Q: What is the target?

A: It is an N-acetyltransferase from Lentilactobacillus parakefiri, possibly just one domain of the protein.

Q: The binder is a helical minibinder of 87 residues, and these are the sequences.

Target: MDLPIETTRLRLTELTLTDLADYENLIMIPEISVGAGFNLVSNPKMLGAVARRQVTAPNSFGIRVKGRLVGAILLHEQVGFDYQPDHANLELSYFLHPDWWHQGIMSEALIKLIEELTASKTIKTLNAEVFSSNQASKGVLKKAGFQKKTTLIDPLVSKEKVIYQRALR

Starting binder: MADDFDLFELRRIYRKARDNVPLTDEDKAGLFRSLREMFGPDDPDAAKLTPEEVAELEAREREQRAKGRDAAADLIRLILDQFGPRR

Predicted complex (target, then binder):
């Protein structure tokens, strides 16, 4: 996959430890940190530990506007039916600074990332879990060509999630 | 590529709980080690759940247990034991 990925207004690059402070500032924003359904990430020490692991993980991408880190897209191997890593089917997580919401930025970034992943021909599907109440995130996934596959109740928070999927090959 | 600690194990345990597949002793020990490595054991206030969060998780644990979903209840108990008030 060729990086950086660029659009007229966006640049996607791998996250690195040089991004750690800016990344921590993003995930400390309440609108971003609350989306996990637990307050575990609201604690600064916990947020710092999570941030460090995320910026060093493979397939972790920063979204930049004029050099400023404004969000991220993270790809993880799904848990297979045998509870082992599923290398062909990925789980997608993402967030964007609230000042940049509702401008099509996340959809634009995700569509470009999907184009690169599709060209590589190694990934079968992308998958995302979204709380049913999160209309903005549903809109992002819909614009990026994801389809609703199923719903479930998250047993830890007793709230409905929707599973979205996009086939890449 | 992955270090000795990775977030996949957290997602794996969550999936077993969601599927109501029993958590083994190895699953529980591995999760405990992962949480301690990530958040540390020695700061009693660093990663505390609020009283409201504790009450909600205890209610969820009871609900899952009553429904026969022991894997989910066990996962909630592990979170409570790690981040809740000391017993």
């Amino acid at each position: 996959m060729d990086l950086p990925i660029e659009t007229t207004r966006l640049r996607l690059t791998e996250l690195t430890l040089t991004d750690l402070a800016d990344y921590e500032n993003l995930i400390m924003i309440p609108e971003i940190s609350v989306g996990a359904g637990f307050n575990l990430v609201s604690n600064p020490k916990m947020l710092g530990a999570v941030a460090r692991r995320q910026v060093t993980a493979p397939n972790s991408f920063g979204i930049r506007v004029k050099g400023r880190l404004v969000g991220a897209i993270l790809l993880h191997e799904q848990v297979g039916f045998d509870y082992q890593p599923d290398h062909a089917n990925l789980e997608l997580s993402y967030f964007l600074h609230p000042d940049w919401w509702h401008q099509g930025i996340m959809s634009e970034a995700l569509i470009k990332l999907i184009e690169e992943l599709t060209a590589s021909k190694t990934i079968k599907t992308l998958n995302a879990e979204v709380f049913s109440s999160n209309q903005a995130s549903k809109g992002v996934l819909k614009k990026a060509g994801f389809q609703k596959k199923t719903t479930l109740i998250d047993p830890l928070v007793s709230k409905e999630k929707v599973i979205y999927q996009r086939a890449l090959r | 590529m992955a270090d000795d600690f990775d977030l996949f194990e957290l997602r794996r345990i969550y999936r077993k709980a969601r599927d109501n597949v029993p958590l083994t002793d190895e699953d529980k020990a591995g999760l405990f080690r992962s949480l301690r490595e990530m958040f540390g054991p020695d700061d009693p206030d660093a990663a505390k759940l609020t009283p409201e969060e504790v009450a909600e998780l205890e209610a969820r644990e009871r609900e899952q247990r009553a429904k026969g979903r022991d894997a989910a209840a066990d996962l909630i108990r592990l979170i409570l034991d790690q981040f809740g008030p000391r017993r």

Where do they meet?

A: The target's site includes a helical stretch from K45 to Q54, strand residues from L75 to P85, and a loop from P155 to V157, with E129 also taking part. Every structure and binding effect described here comes from computation, with none measured in a laboratory.

Q: Each candidate mutates the baseline, the best binder so far. What about F8M/D19S/E53D? F8 rests on target V79, Q84 and P85, D19 hydrogen-bonds to target Y83, and binder E53 grazes target N39.

A: It is predicted to bind worse. M8 lies against target E77 and P85, S19 has no steady partner, and binder R11 loses its backbone bond to target E77. D53 gains a hydrogen bond to target S42, apparently too little to compensate.

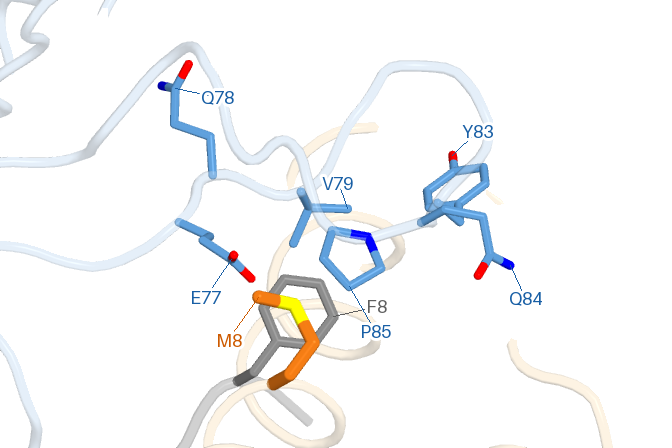
F8M beside target V79, Q84 and P85, with the old side chain gray, the new one orange and target residues blue. These views use one predicted model apiece and draw its polar contacts as dashes; the discussion ignores those that don't recur across predictions.

Q: And E37Q/L57R/F83V? E37 and L57 only brush target R53 and L156, respectively, while binder F83 sits against target L40 and M46.

A: Predicted affinity decreases, and the binder sits differently. Q37 and R57 make no lasting contact, and V83 merely skims target Y94, E129 and N134. Shrinking the phenylalanine may remove a hydrophobic anchor.

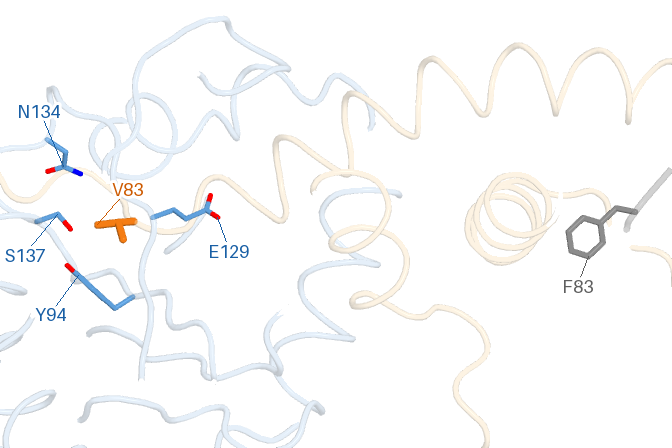
F83V near target Y94, E129 and N134, with the old binder overlaid on the new pose.

Q: What does R15W/F39V/E53T do? R15 bonds to the backbone of target V79 and lies against V79 and Y83. F39 covers target M46, A49 and V50, and E53 is peripheral.

A: The score is essentially unchanged. W15 rests on target Q78 and V79, V39 keeps only M46, and T53 has no stable contact. New contacts from binder F5 and M38 to the target helix may offset the losses.

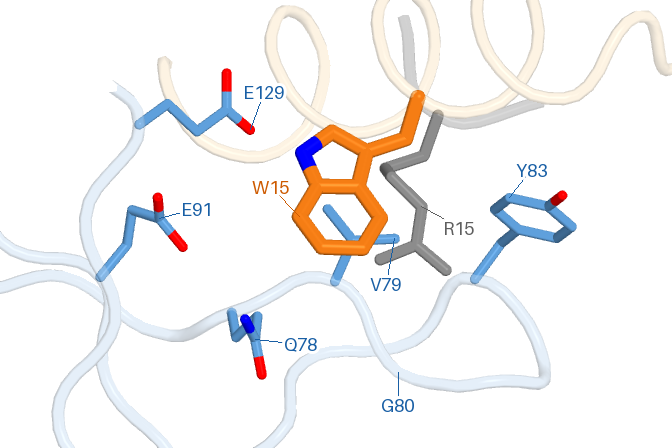
R15W with target Q78, V79 and Y83.

Q: How about V21E/A47I/R60L? V21 touches target Y83, A47 touches target M46, and R60 lies along target V157 and S158, hydrogen-bonding to the serine.

A: It is predicted to bind about as well as the baseline. E21 still meets target Y83, I47 adds N43, and L60 only grazes the loop. Arginine at 60 seems dispensable, unless the extra packing masks its loss.

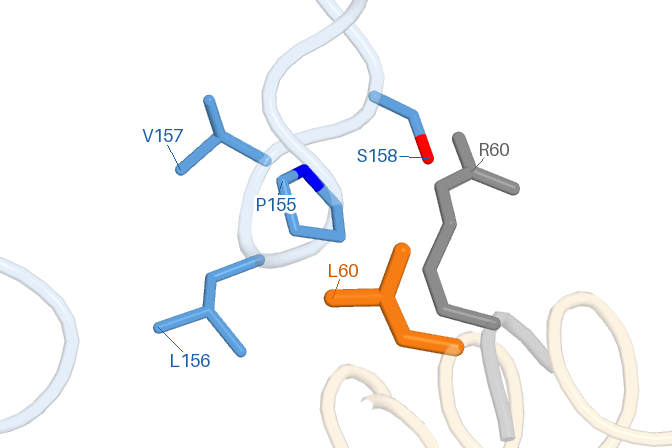
R60L beside target V157 and S158.

Q: Consider V21H/E37N/R60K, which replaces the residues facing target Y83, R53 and the V157 loop, respectively.

A: Predicted affinity increases, and this becomes the baseline. H21 rests on target Y83, N37 makes a backbone hydrogen bond with target R53, and K60 retains V157 and the S158 bond. Binder F5 leaves R53, while binder D3 settles on target H76 and bonds to the E77 backbone, despite that residue's like charge. The added hydrogen bonds may help, but no single mutation can be credited.

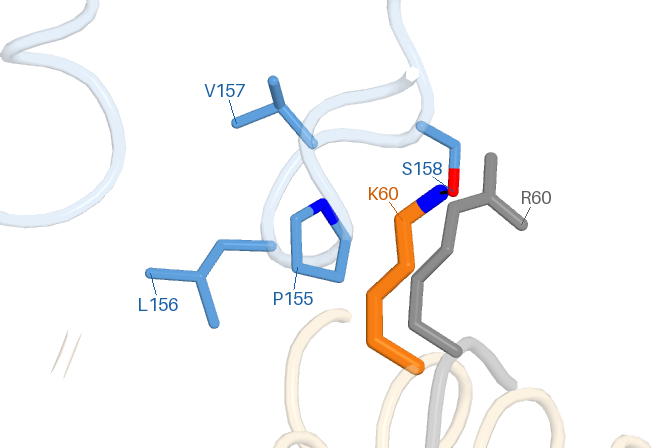
R60K alongside target V157 and S158.

Q: What happens with D3L/D6S/N37H? D3 holds target H76 and E77, D6 forms a salt bridge with target R53, and N37 has its backbone bond there.

A: This candidate is inferior by the score. L3 and S6 have no steady partners, H37 hardly reaches target R53, and binder D4 also slips off it. Removing an acid and a hydrogen bond around that positive charge plausibly hurts, as may detaching position 3.

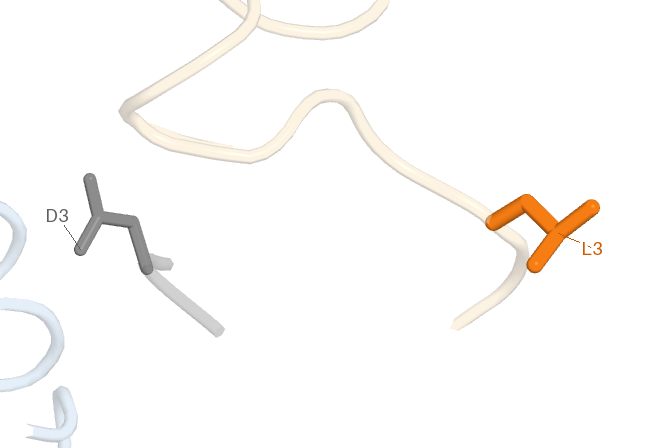
D3L with the old binder overlaid on the new pose and no target residue near enough to draw.

Q: And H21Q/F39P/Q64A? H21 contacts target Y83, F39 contacts target M46 and A49, and Q64 contacts target P155.

A: It is predicted to bind worse. Q21 barely reaches target Y83, P39 keeps only A49, and A64 loses its partner. Binder D3 lets go too, although F5 gains contacts on the target helix. Packing thins at all three positions, and proline may also disturb the binder's second helix.

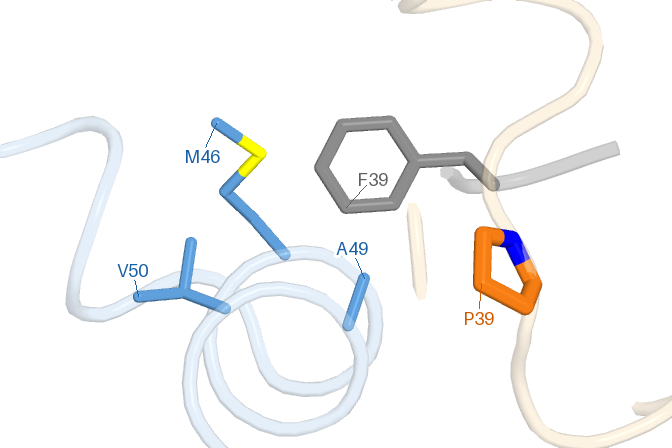
F39P facing target M46, A49 and V50.

Q: What of D19S/E63F/A72E? D19 bonds to target Y83, E63 skims target S158, and A72 sits against target P155.

A: Predicted affinity decreases sharply. S19 scarcely touches target Y83, F63 finds no partner, and E72 stays against P155. Binder H21 trades packing on Y83 for a hydrogen bond, and binder Y14 loses its bond to target K161. Serine is probably too short at 19, and a charge beside the nonpolar proline may add a penalty.

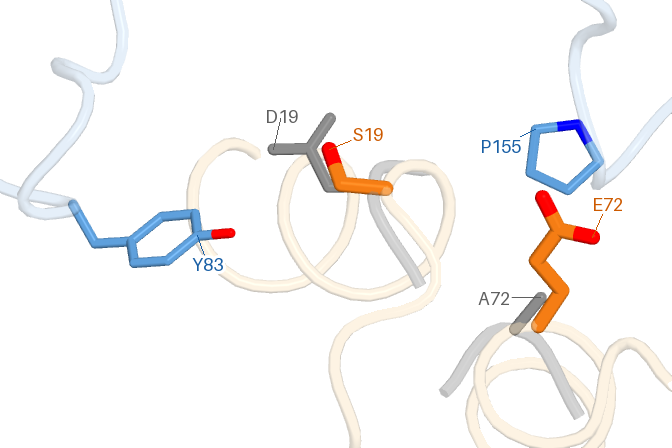
A72E and D19S with target P155 and Y83.

Q: How does R15L/D19E/K60Y fare? R15 engages target V79 and Y83, D19 bonds to Y83, and K60 meets target V157 and S158.

A: It is far inferior by the score. L15 keeps only packing on target V79, E19 preserves the Y83 bond, and Y60 spreads across P155 to S158 with backbone hydrogen bonds. Binder R11 gains salt bridges to target E91 and E129, while D3 detaches. Given those gains, and the earlier tolerance of R15W, the contacts do not readily explain so large a drop.

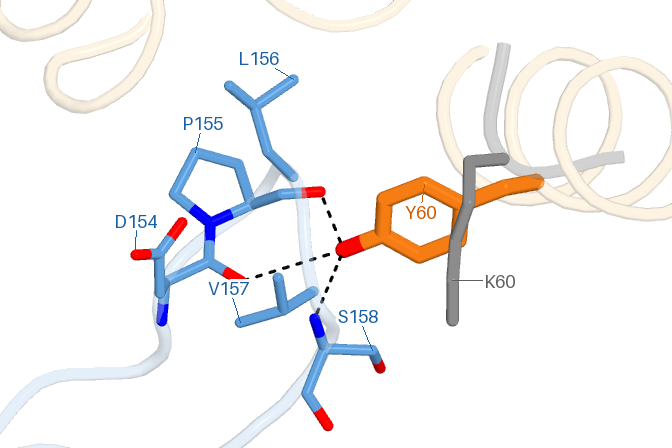
K60Y along target P155, L156, V157 and S158.

Q: Take R11K/K48H/L49I. R11 lies on target H76 and bonds to the E77 backbone, while K48 and L49 brush target N43 and L40.

A: It is predicted to bind worse. K11 keeps the backbone bond and adds a hydrogen bond to target H76, packing on V79 and a salt bridge to E91. H48 and I49 offer little. The loss of binder D3's contacts may outweigh what the lysine gains.

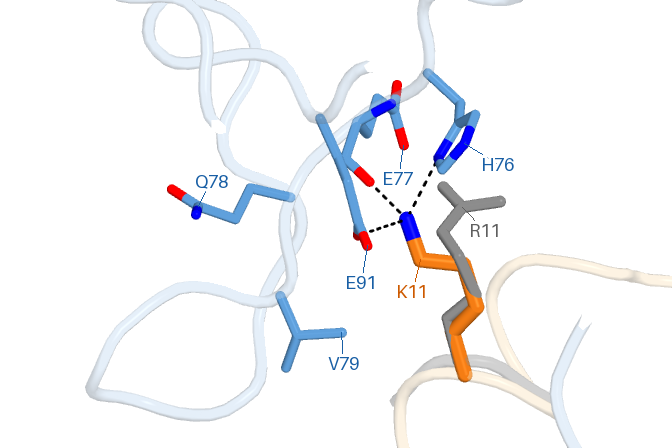
R11K among target H76, E77, V79 and E91.

Q: What about M38L/A46D/K60V? M38 lies on target V50 and R53, binder A46 has a backbone bond with target N43, and K60 touches target V157 and bonds to S158.

A: This is superior by the score and becomes the baseline. D46 forms a salt bridge with target K45, L38 keeps R53, and V60 rests on V157 without the serine bond. Binder Y14 and A17 gain packing on target P155, and H21 gains a bond to Y83. The charge pair and closer fit around the proline are plausible contributors, though none of the mutations is isolated.

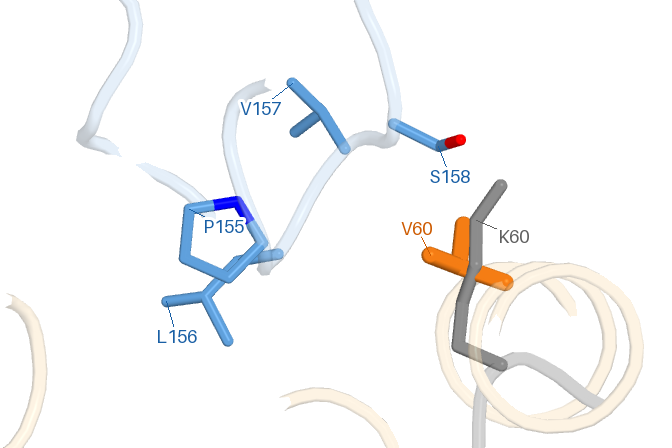
K60V next to target V157 and S158.

Q: And R18H/L38F/E53I? R18 pairs with target E129 and lies over L152 and P155. L38 touches target R53, and binder E53 now rests on target V41 and hydrogen-bonds to S42.

A: Predicted affinity decreases greatly. H18 retains the packing without the salt bridge, I53 loses its contacts, and F38 shifts toward target N43, K45, M46 and A49. Binder D3 also disengages. Extra hydrophobic contact apparently cannot replace these polar links.

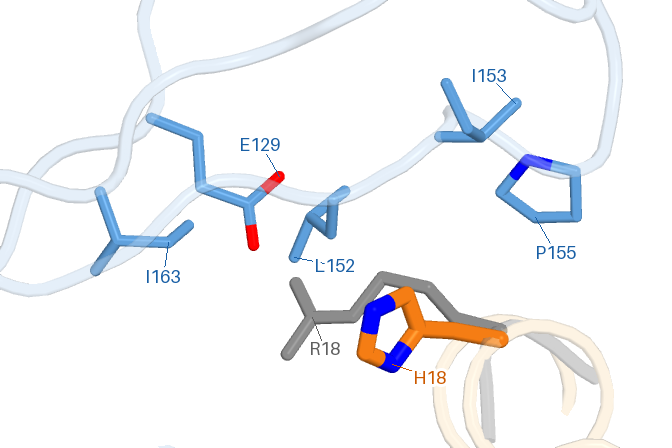
R18H near target E129, L152 and P155.

Q: What does R18K/E53A/R69L give? R18 and E53 hold target E129 and S42, respectively, and R69 grazes target I153.

A: It is inferior by the score. K18 preserves both salt bridge and packing, but A53 only skims target L40, L69 has no steady contact, and binder D3 comes away. That suggests the S42 bonds matter in this baseline, though lysine may also be an imperfect substitute.

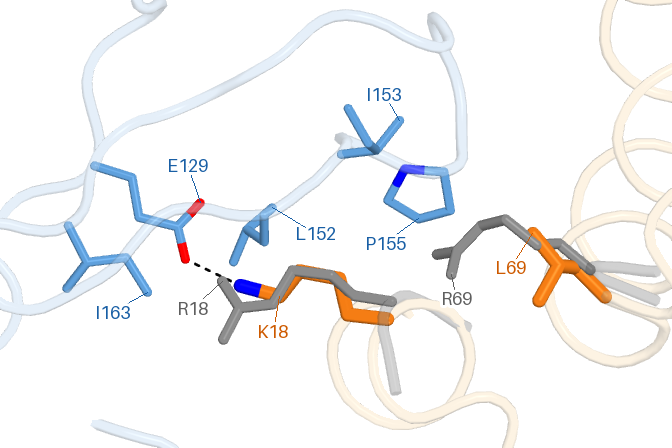
R18K and R69L with target E129, L152, I153 and P155.

Q: How about A2K/R18L/E63D? A2 brushes target P58 and E77, R18 bridges to target E129, and E63 now bonds to target S158.

A: It is predicted to bind worse. K2 remains marginal, L18 keeps only target L152, and D63 loses its bond. Hydrogen bonds from binder D3, R15 and H21 disappear too. Leucine cannot pair with a glutamate, and aspartate is probably too short to reach the serine.

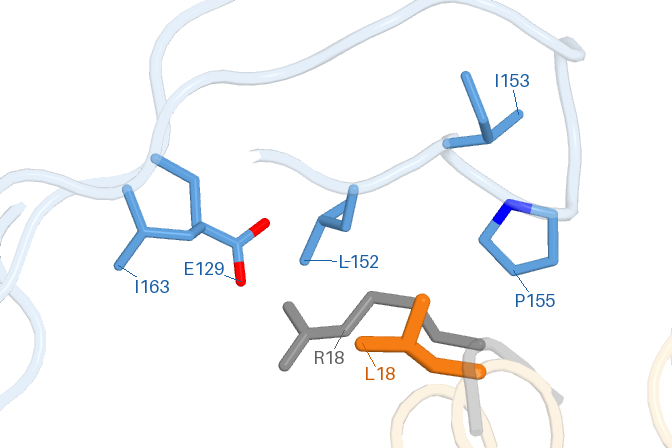
R18L beside target E129, L152 and P155.

Q: And F8Y/K16L/L38M? F8 covers target V79, Q84 and P85, K16 leans on target Y83, and L38 on target R53.

A: Predicted affinity holds about level. Y8 keeps target V79 and P85 and adds hydrogen bonds to the backbone of Y83 and Q84. L16 stays on Y83, and M38 touches A49, V50 and R53. Each replacement seems to preserve enough of the original packing.

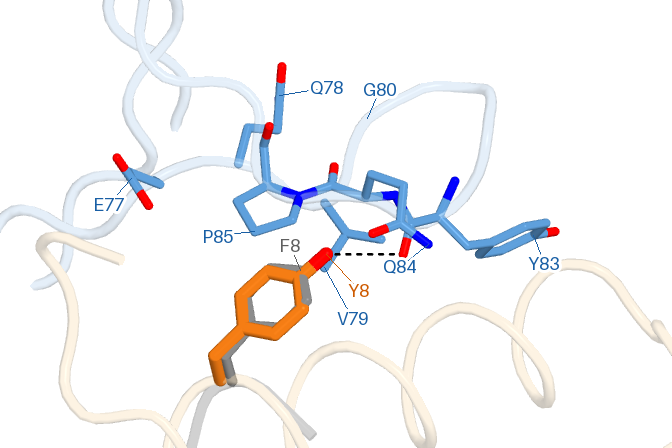
F8Y with target V79, Y83, Q84 and P85.

Q: What happens with F8V/K16E/K48L? F8 and K16 have those same partners, and K48 now lies against target M46.

A: It is predicted to bind much worse. V8 reaches only target V79, E16 leaves Y83, L48 keeps M46, and binder D3 detaches. Valine probably cannot cover the surface that a ring does, and glutamate may suit the tyrosine less than lysine or leucine.

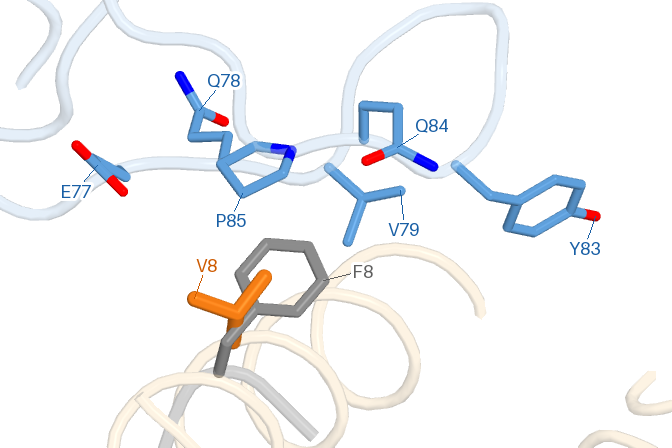
F8V facing target V79, Q84 and P85.

Q: Consider R15N/A17D/R18F. R15 holds target V79 and Y83, A17 sits against target P155, and R18 pairs with target E129.

A: The candidate is far inferior by the score, and its placement is too uncertain to assign contacts. Removing two arginines while putting an acid beside the proline may undermine the first helix's grip.

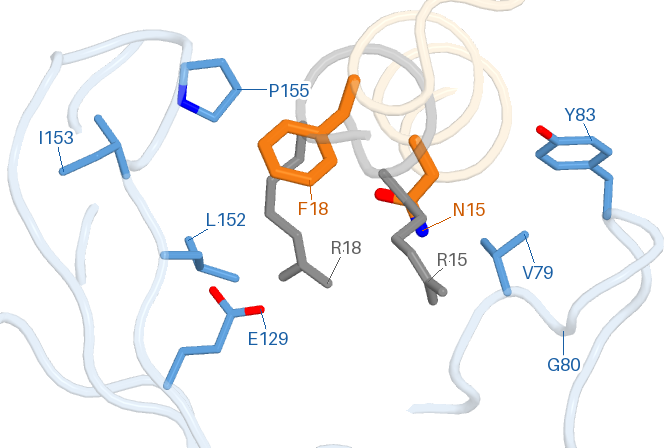
R18F and R15N with target V79, Y83, E129 and L152.

Q: What of K16L/K48T/A72V? These positions touch target Y83, M46 and P155, respectively.

A: Predicted affinity decreases. L16 and V72 keep their partners, while T48 only grazes target N43. Binder A17 leaves P155, Y14 and H21 lose hydrogen bonds, and R18 sits near the like-charged target K161. K16L also appears in a neutral candidate, so crowding by valine or the lost M46 contact seems the likelier cause.

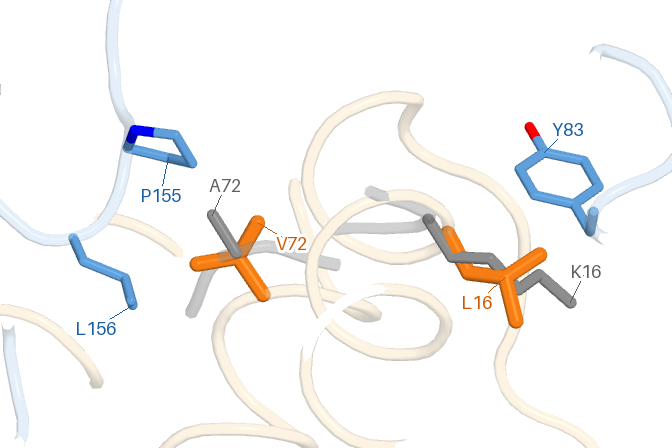
A72V and K16L with target P155, L156 and Y83.

Q: Which design is best overall?

A: The one carrying V21H/E37N/M38L/A46D/R60V relative to the start. It is predicted to bind far better than the starting binder, with a confidently modelled interface.

Final binder: MADDFDLFELRRIYRKARDNHPLTDEDKAGLFRSLRNLFGPDDPDDAKLTPEEVAELEAVEREQRAKGRDAAADLIRLILDQFGPRR

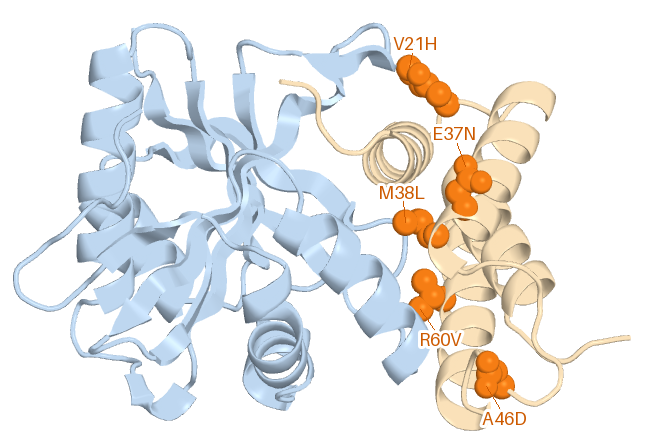
The final complex, with the target pale blue, the binder pale orange and side chains that differ from the start as orange spheres.

Q: What does this target want from a binder?

A: The predictions favor a first helix with an aromatic ring at 8 over target V79 and P85, and arginine at 18 facing target E129. Binder R11 and R15 bond to the target's strand backbone, while K16, D19 and H21 surround target Y83. Binder Y14, small residues at 17 and 72, and nonpolar L75, I76 and I79 fit against target P155 and L156.

They also favor acids at binder 4 and 6 for target R53 and at 46 for target K45, with D3, E53 and E63 hydrogen-bonding to target E77, S42 and S158. Binder F39 and F83 cover target M46, and position 60 tolerates several side chains.

Since the mutations come in groups, the cautions are tentative. The predictions disfavor shrinking binder 8 or 83, removing the positive charge at 18, shortening 19 to serine, putting acids against target P155, and stripping the polar links at binder 3 and 53.